Biochemist: The target is UPF0250 protein ENN01_01685 from Halothiobacillus: MTHSLPTCPLEGSDRKKLLTFPCLFPVKIMGKATETFEAQIRALVHEHVPGLTEEDFVVRASAKGSYLAITVKFEAQSQEQLDALYMALTSHPDVEMCL

The starting binder is a nanobody, numbered sequentially along its chain: DVQLVESGGGLVQAGGSLRVSCAASGRTSSLRTMGWFRQAPGKEREFVAAISLKFGETYYADSVKGRFTISRDSAKNTVYLQMNSLKPEDTAVYYCAASKSKTALRPFTDSYYDYWGQGTQVTVSS

A model of the two together, with the target as the first chain:
């Protein structure tokens, strides 16, 4: 039996509310398009979010090709999980911004 | 170290348009996000719009989607808020805000922003 998860409120009318877990969380990571960036980000996300596959990641290059945007949706279990993930991602020297 | 100066506020009739600007000066190289908040008399300050300066990602309050457009100068020191189809309930002091944060999880909250402007009055008459 499969149940829909509510999307975590990141935009729109629900932005003042505390997150209720579990929820479906889309994280977007933008950073320098080095040869190793995508692999390093995938590794960091996998360390914090079990059960993801390659299909869960969407990777797009910027118009000039100097930056990558990596999007992953996952079932977030707690604020502690999200905080740890964002701390790891923003500590990476090639990450410019996480959404 | 960073100063934000709004301009372009004024009086406009309902249905009209107005463009406000925010110029950032000082140590602006660390800024990653700029945005707009507004506060009407007797109400809490509320989020209006934000834009990431390097990537151009935009964020809007539901109440302004489709009517307001945030944009940035290519030099990344000035942001604009184009306000169309204005309503009396858009009347407020509009504040520019800027953040150094690498994360935009909460671009909608006051605590996300490190720097604030003095505000510019927008009045929409019926």
């Amino acid at each position: 039996m499969t149940h829909s998860l509510p999307t975590c409120p990141l935009e729109g009318s629900d932005r003042k509310k505390l997150l209720t877990f579990p929820c479906l969380f889309p994280v977007k990571i933008m950073g320098k398009a080095t040869e190793t960036f995508e692999a390093q980000i995938r590794a960091l996300v996998h360390e914090h979010v079990p059960g993801l596959t390659e299909e869960d990641f969407v990777v797009r290059a910027s118009a000039k090709g100097s930056y990558l945007a990596i999007t992953v949706k996952f079932e977030a279990q707690s604020q502690e999980q999200l905080d740890a993930l964002y701390m790891a991602l923003t500590s990476h020297p090639d990450v410019e911004m996480c959404l | 170290d960073v100063q934000l100066v709004e301009s372009g506020g004024g009086l406009v009739q309902a249905g009209g348009s107005l463009r406000v600007s925010c110029a950032a000066s000082g140590r602006t190289s660390s800024l990653r996000t700029m945005g707009w908040f507004r506060q009407a008399p007797g109400k809490e300050r509320e989020f209006v719009a934000a834009i990431s300066l390097k990537f151009g990602e935009t964020y809007y309050a539901d109440s302004v989607k489709g009517r307001f457009t945030i944009s940035r100068d290519s030099a990344k020191n000035t942001v604009y808020l184009q306000m169309n189809s204005l309503k009396p309930e858009d009347t407020a002091v509009y504040y520019c805000a800027a953040s150094k944060s690498k994360t935009a999880l909460r671009p909608f909250t006051d605590s996300y922003y490190d720097y604030w402007g003095q505000g510019t009055q927008v009045t929409v008459s019926s």

Where do they meet?

Structural biologist: The site includes the target's strand residues F25, K28, M30, Y67 and E96 to L99, helix residues Y86 and T90, and a loop around R15. The binder's CDR3 pairs its backbone with target C98, while CDR1 and CDR2 gather around target E96. Every structure and outcome here is computed, and none is measured.

Biochemist: Binder Y59, in CDR2, grazes target E11 and L99. Say whether Y59P raises binding.

Structural biologist: It doesn't; predicted binding falls. No reliable binding arrangement emerges. Proline lacks a backbone NH and may distort the strand there.

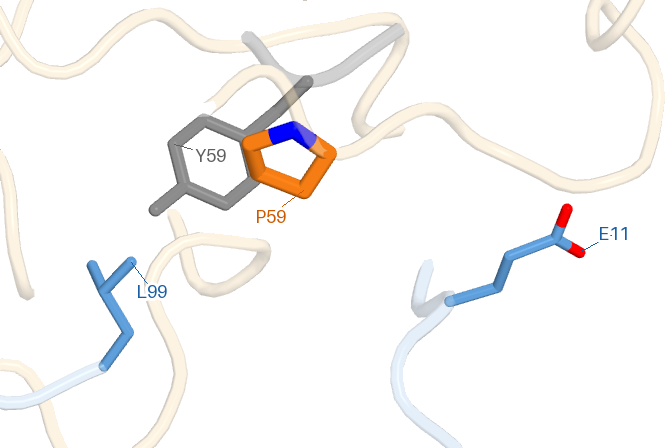
Y59P near target E11 and L99, with the old side chain gray, the new one orange and target residues blue. Only one of the repeated predictions is pictured each time, with dashes for its possible hydrogen bonds; a bond that most other predictions lack is treated as absent in the text.

Biochemist: Binder T103, in CDR3, rests against target Y86. Could T103S boost affinity?

Structural biologist: Yes, it likely does, and this becomes the working design. Serine only brushes target Y86, T90 and C98, and binder K102 loses its hydrogen bond to the target's T90 backbone. The contacts don't explain the gain.

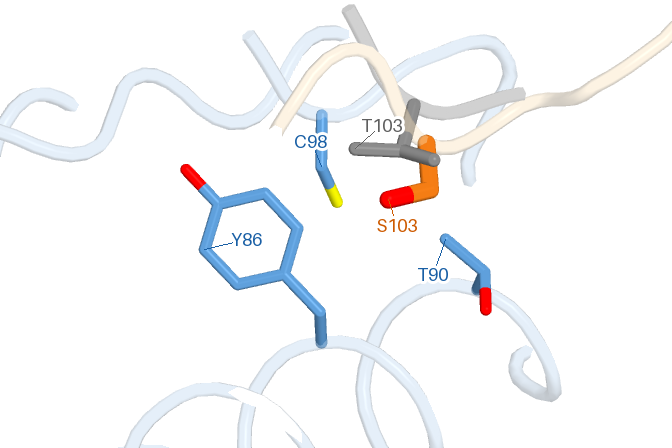
T103S with target Y86, T90 and C98.

Biochemist: Binder Y59 skims target L99, and F108, in CDR3, lies against target L10 and G12. What's the outcome of Y59I+F108Q?

Structural biologist: A predicted reduction. Isoleucine meets L99 and glutamine keeps L10, but the binder shifts, and its R32 loses a salt bridge to target E96. That loss may outweigh the new contacts, though neither swap can be singled out.

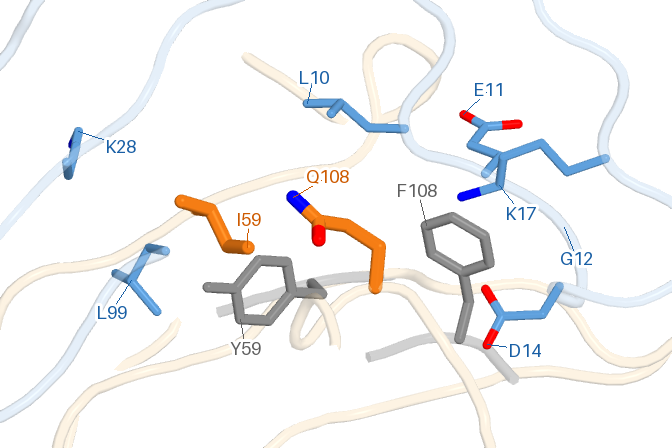
Y59I+F108Q with target L10, G12 and L99.

Biochemist: Binder P107, in CDR3, has no lasting hold on the target. How does P107Y change affinity?

Structural biologist: It probably raises it, so the working design now carries T103S+P107Y. Tyrosine finds no stable partner either, and binder F108 lets go of target L10. Removing proline may let the loop settle more comfortably.

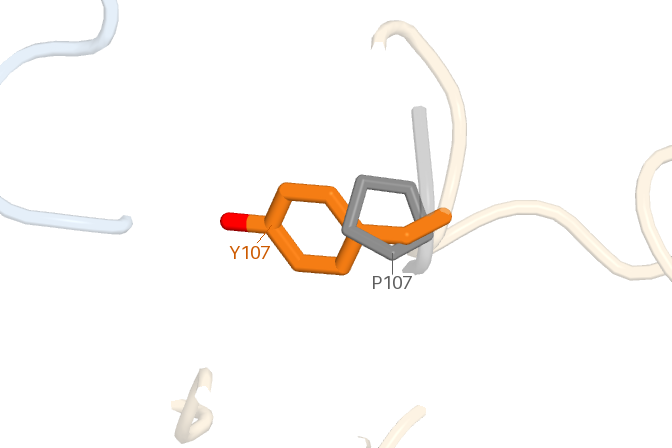
P107Y, with no target residue close enough to draw.

Biochemist: Binder A104 pairs with target C98's backbone and touches L99, while binder F108 now lacks a regular partner. Does A104L+F108Y make the binder less effective?

Structural biologist: Yes, it is predicted to be less effective. Leucine keeps both contacts and adds target M97, while tyrosine stays unengaged. Extra bulk beside the paired backbones could be awkward, but either swap might be responsible.

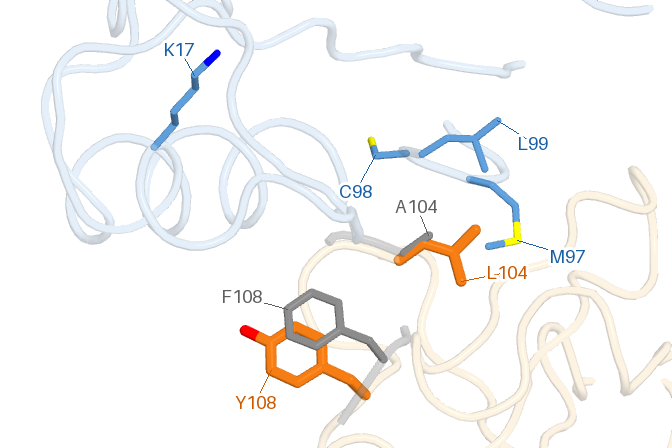
A104L+F108Y with target M97, C98 and L99.

Biochemist: Binder T33, in CDR1, just reaches target M97, and F108 remains free. After T33Y+F108W, does binding go down?

Structural biologist: Yes, predicted binding drops sharply. Tyrosine lies against target M97 and L99, and tryptophan against L10 and R15. Those added contacts don't account for the drop, although the larger rings may be hard to accommodate.

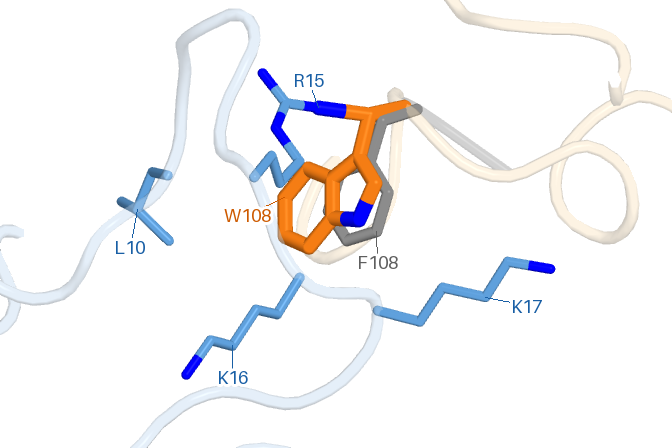
F108W with target L10, R15, K16 and K17.

Biochemist: Binder K102 touches target T90 and hydrogen-bonds to the V95 and C98 backbone. Binder S103 brushes target Y86, T90 and C98. Say whether K102F+S103L raises binding.

Structural biologist: It doesn't; it greatly lowers modelled binding. The binder sits differently, with phenylalanine against target Y86 and T90, and leucine against L19, F25, Q79 and L82. Position 102 loses its hydrogen bonds, suggesting a lost anchor, though the leucine may contribute too.

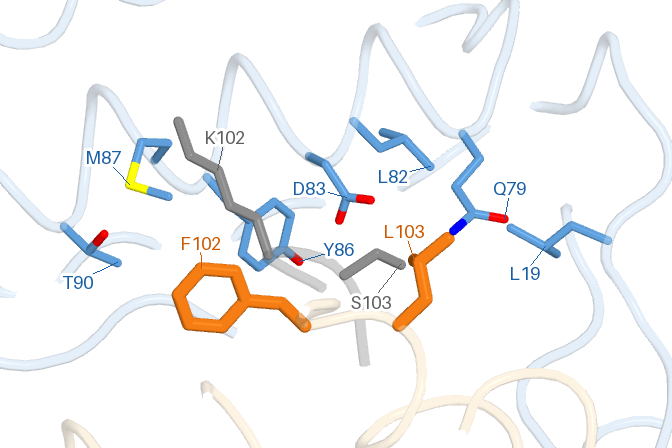
K102F+S103L, with the old binder laid onto the new pose, near target L19, Q79, Y86 and T90.

Biochemist: Binder L105 nestles against target F25 and Y86. Could L105K boost affinity?

Structural biologist: No, it likely stays level, so leucine remains. Lysine keeps both rings, reaches target L10 and L99, and hydrogen-bonds to the P26 backbone. Its hydrocarbon stem can apparently stand in for leucine. Losses elsewhere, including binder R106's salt bridge to target D83, may offset the gains.

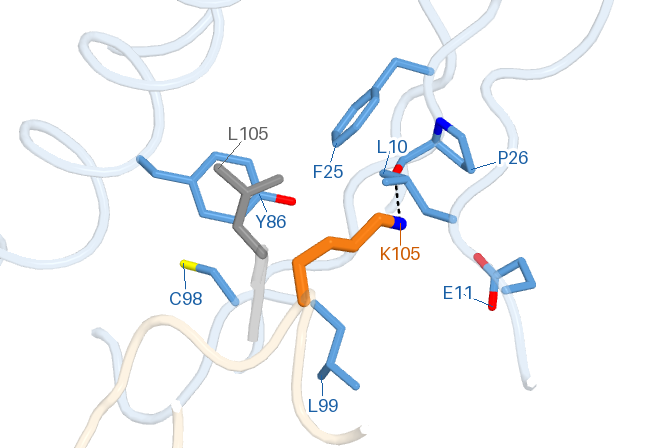
L105K with target F25, P26, Y86 and L99.

Biochemist: Binder S52, in CDR2, touches target M97, and R106, in CDR3, has that salt bridge to D83. What's the outcome of S52T+R106Y?

Structural biologist: A predicted improvement, and both swaps join the working design. Threonine stays against M97, tyrosine hydrogen-bonds to target Q79 and D83, and binder K102 gains a bond to the target's H92 backbone. Tyrosine may suit this polar helix patch, but the credit can't be divided between the swaps.

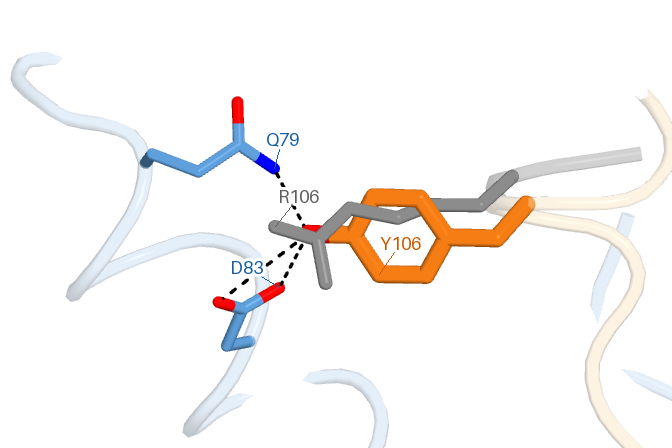
R106Y with target Q79 and D83.

Biochemist: Given binder Y106's bonds to target Q79 and D83, how does Y106V change affinity?

Structural biologist: It probably lowers it. Valine makes no persistent contact, presumably because it is short and has no polar tip.

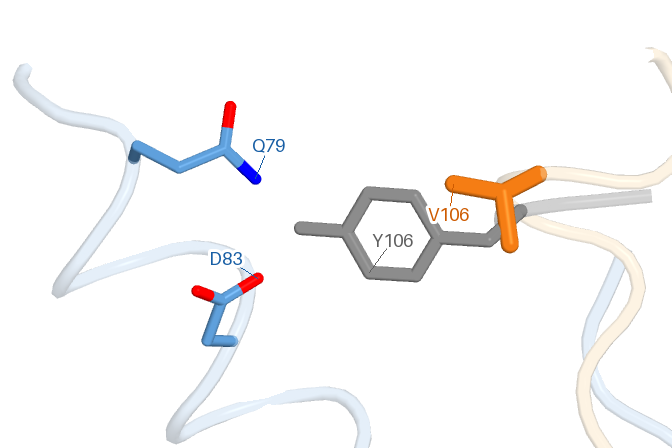
Y106V with target Q79 and D83.

Biochemist: Binder K54, in CDR2, hydrogen-bonds to target Y67 and leans on both Y67 and E96. Does K54R make the binder less effective?

Structural biologist: No, it is expected to be about equally effective, and lysine stays. Arginine preserves those contacts and adds a salt bridge to E96. That may be worth little when binder R32 already pairs with the same carboxylate.

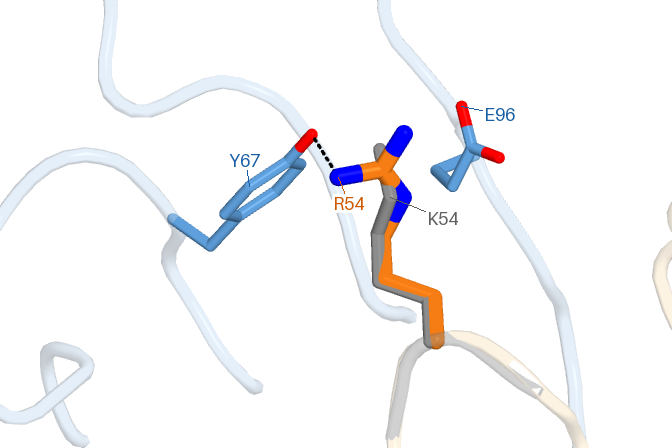
K54R with target Y67 and E96.

Biochemist: Binder Y59 grazes target L99, and Y107 now skims target G12 and R15. After Y59R+Y107V, does binding go down?

Structural biologist: No, it stays level in the prediction, and neither is kept. Arginine lies against target E11, valine has no stable partner, and binder F108 picks up target L10 and E11. Both positions may be tolerant, though opposing effects could cancel.

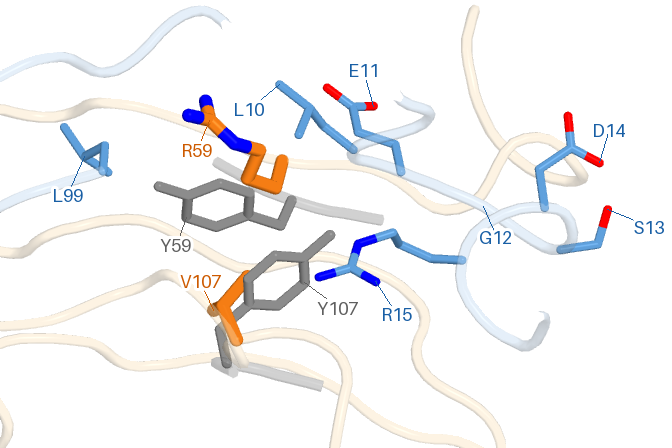
Y59R+Y107V with target E11, G12, R15 and L99.

Biochemist: Take binder Y107 alone, with its light touch on target G12 and R15. Say whether Y107R raises binding.

Structural biologist: It doesn't; predicted binding is flat, so tyrosine stays. Arginine only grazes target L10 and L99, which suggests this side chain contributes little directly.

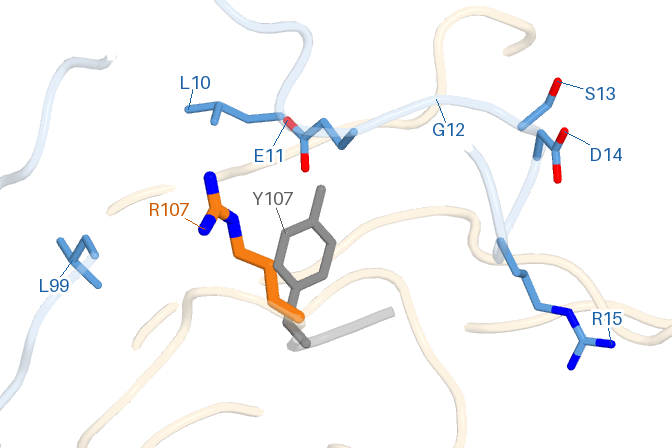
Y107R with target L10, G12, R15 and L99.

Biochemist: Back to binder Y106, hydrogen-bonded to target Q79 and D83. Could Y106F boost affinity?

Structural biologist: No, it likely reduces it. Phenylalanine loses those bonds and merely brushes target R15 and Q79. Since only the hydroxyl is removed, that group probably matters, which also fits the valine result.

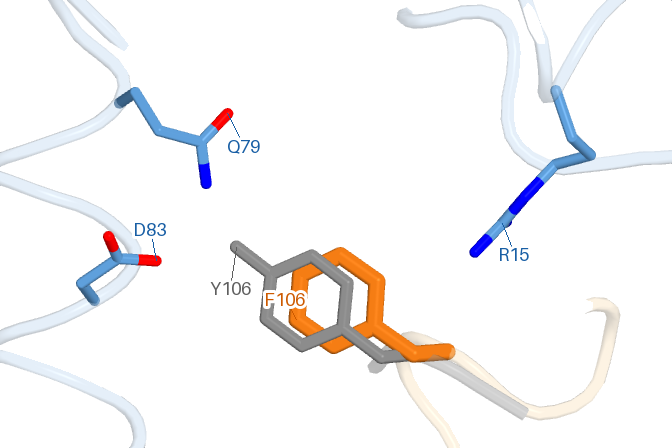
Y106F with target R15, Q79 and D83.

Biochemist: With binder Y107 still skimming target G12 and R15, what's the outcome of Y107L?

Structural biologist: No meaningful predicted shift, and the working design stands. Leucine makes no lasting contact, so the aromatic ring seems dispensable.

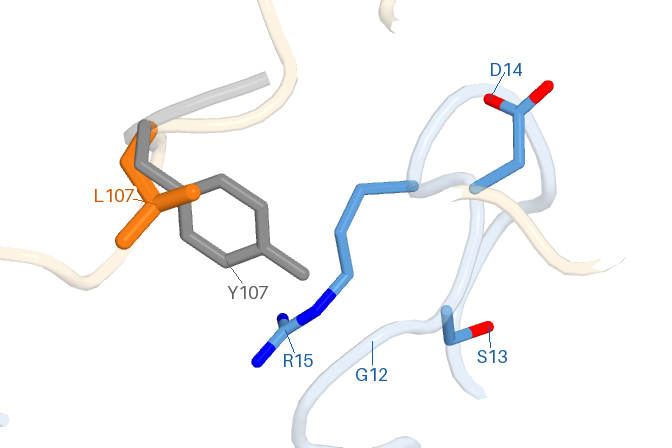
Y107L with target G12, S13, D14 and R15.

Biochemist: Binder K102 touches target T90 and hydrogen-bonds to the backbone of H92, V95 and C98. How does K102Y change affinity?

Structural biologist: It probably lowers it a great deal. The complex no longer has a dependable predicted arrangement. Lysine's flexible chain and charged tip likely suit the backbone carbonyls here in a way a ring cannot, consistent with the earlier phenylalanine variant.

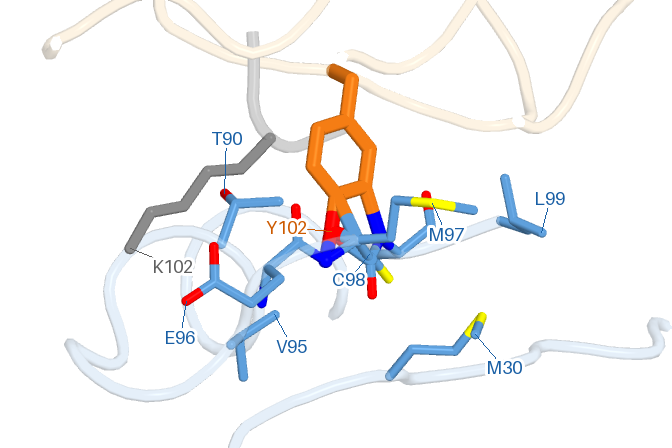
K102Y with target T90, V95, E96 and C98.

Biochemist: Does Y107P, replacing the binder tyrosine that grazes target G12 and R15, make it less effective?

Structural biologist: Yes, less effective in the prediction. Proline still brushes R15, so the contacts differ little. Since arginine and leucine are tolerated, proline's constraint on the backbone is the likelier cause.

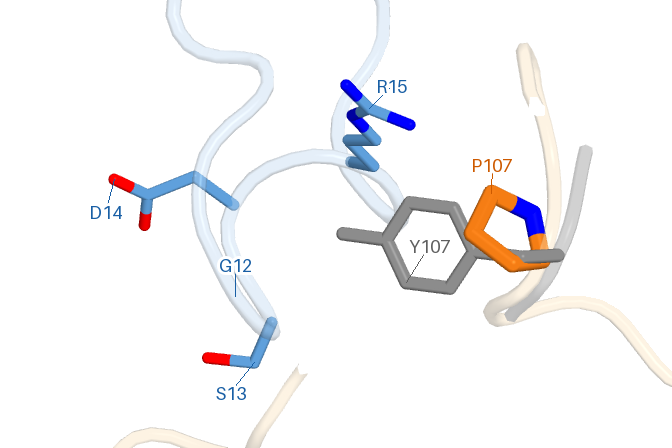
Y107P with target G12, D14 and R15.

Biochemist: Starting again from binder Y107 beside target G12 and R15, does binding go down after Y107H?

Structural biologist: No, modelled binding stays level, and tyrosine is retained. Histidine lightly touches target L10 and R15. Binder E57 loses its salt bridge to target K28 without an evident net cost. Again, position 107 seems to accept varied side chains.

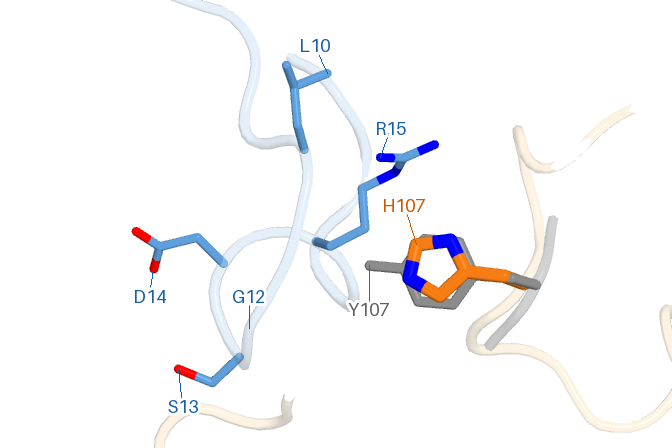
Y107H with target L10, G12 and R15.

Biochemist: Which design comes out best overall?

Structural biologist: The one carrying S52T+T103S+R106Y+P107Y. It is predicted to bind far better than the start, with a confidently modelled interface: DVQLVESGGGLVQAGGSLRVSCAASGRTSSLRTMGWFRQAPGKEREFVAAITLKFGETYYADSVKGRFTISRDSAKNTVYLQMNSLKPEDTAVYYCAASKSKSALYYFTDSYYDYWGQGTQVTVSS

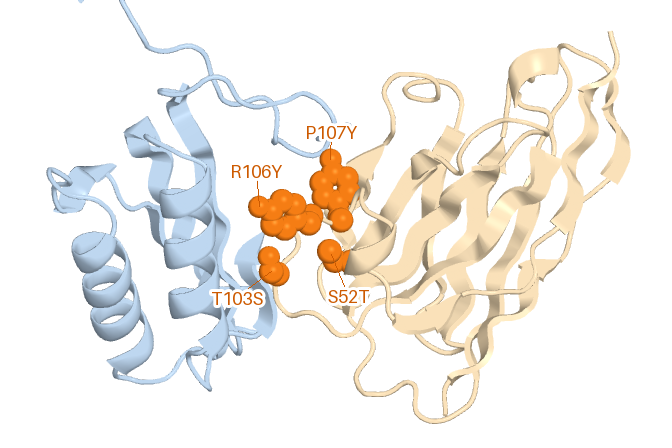
The final complex, target pale blue and binder pale orange, with side chains that differ from the start as orange spheres.

Biochemist: So what does this target want from a binder?

Structural biologist: The predictions favor a CDR3 whose K102 and A104 pair with the target's C98 backbone, with the lysine also bonding to the H92 and V95 backbone. They favor small serine at binder position 103, leucine or lysine at 105 against target F25 and Y86, and tyrosine at 106, offering its hydroxyl to target Q79 and D83.

Alongside, binder R32 pairs with target E96, lysine or arginine at 54 meets target Y67 and E96, and binder T52 and F55 cover target M97, though these roles are less well tested.

The predictions argue against rings at binder position 102, valine or phenylalanine at 106, and proline at 59 or 107. Enlarging binder residues 33 or 104 looks risky, but each is tried only together with a swap at 108. Extra contacts alone are a poor guide to predicted binding at this site.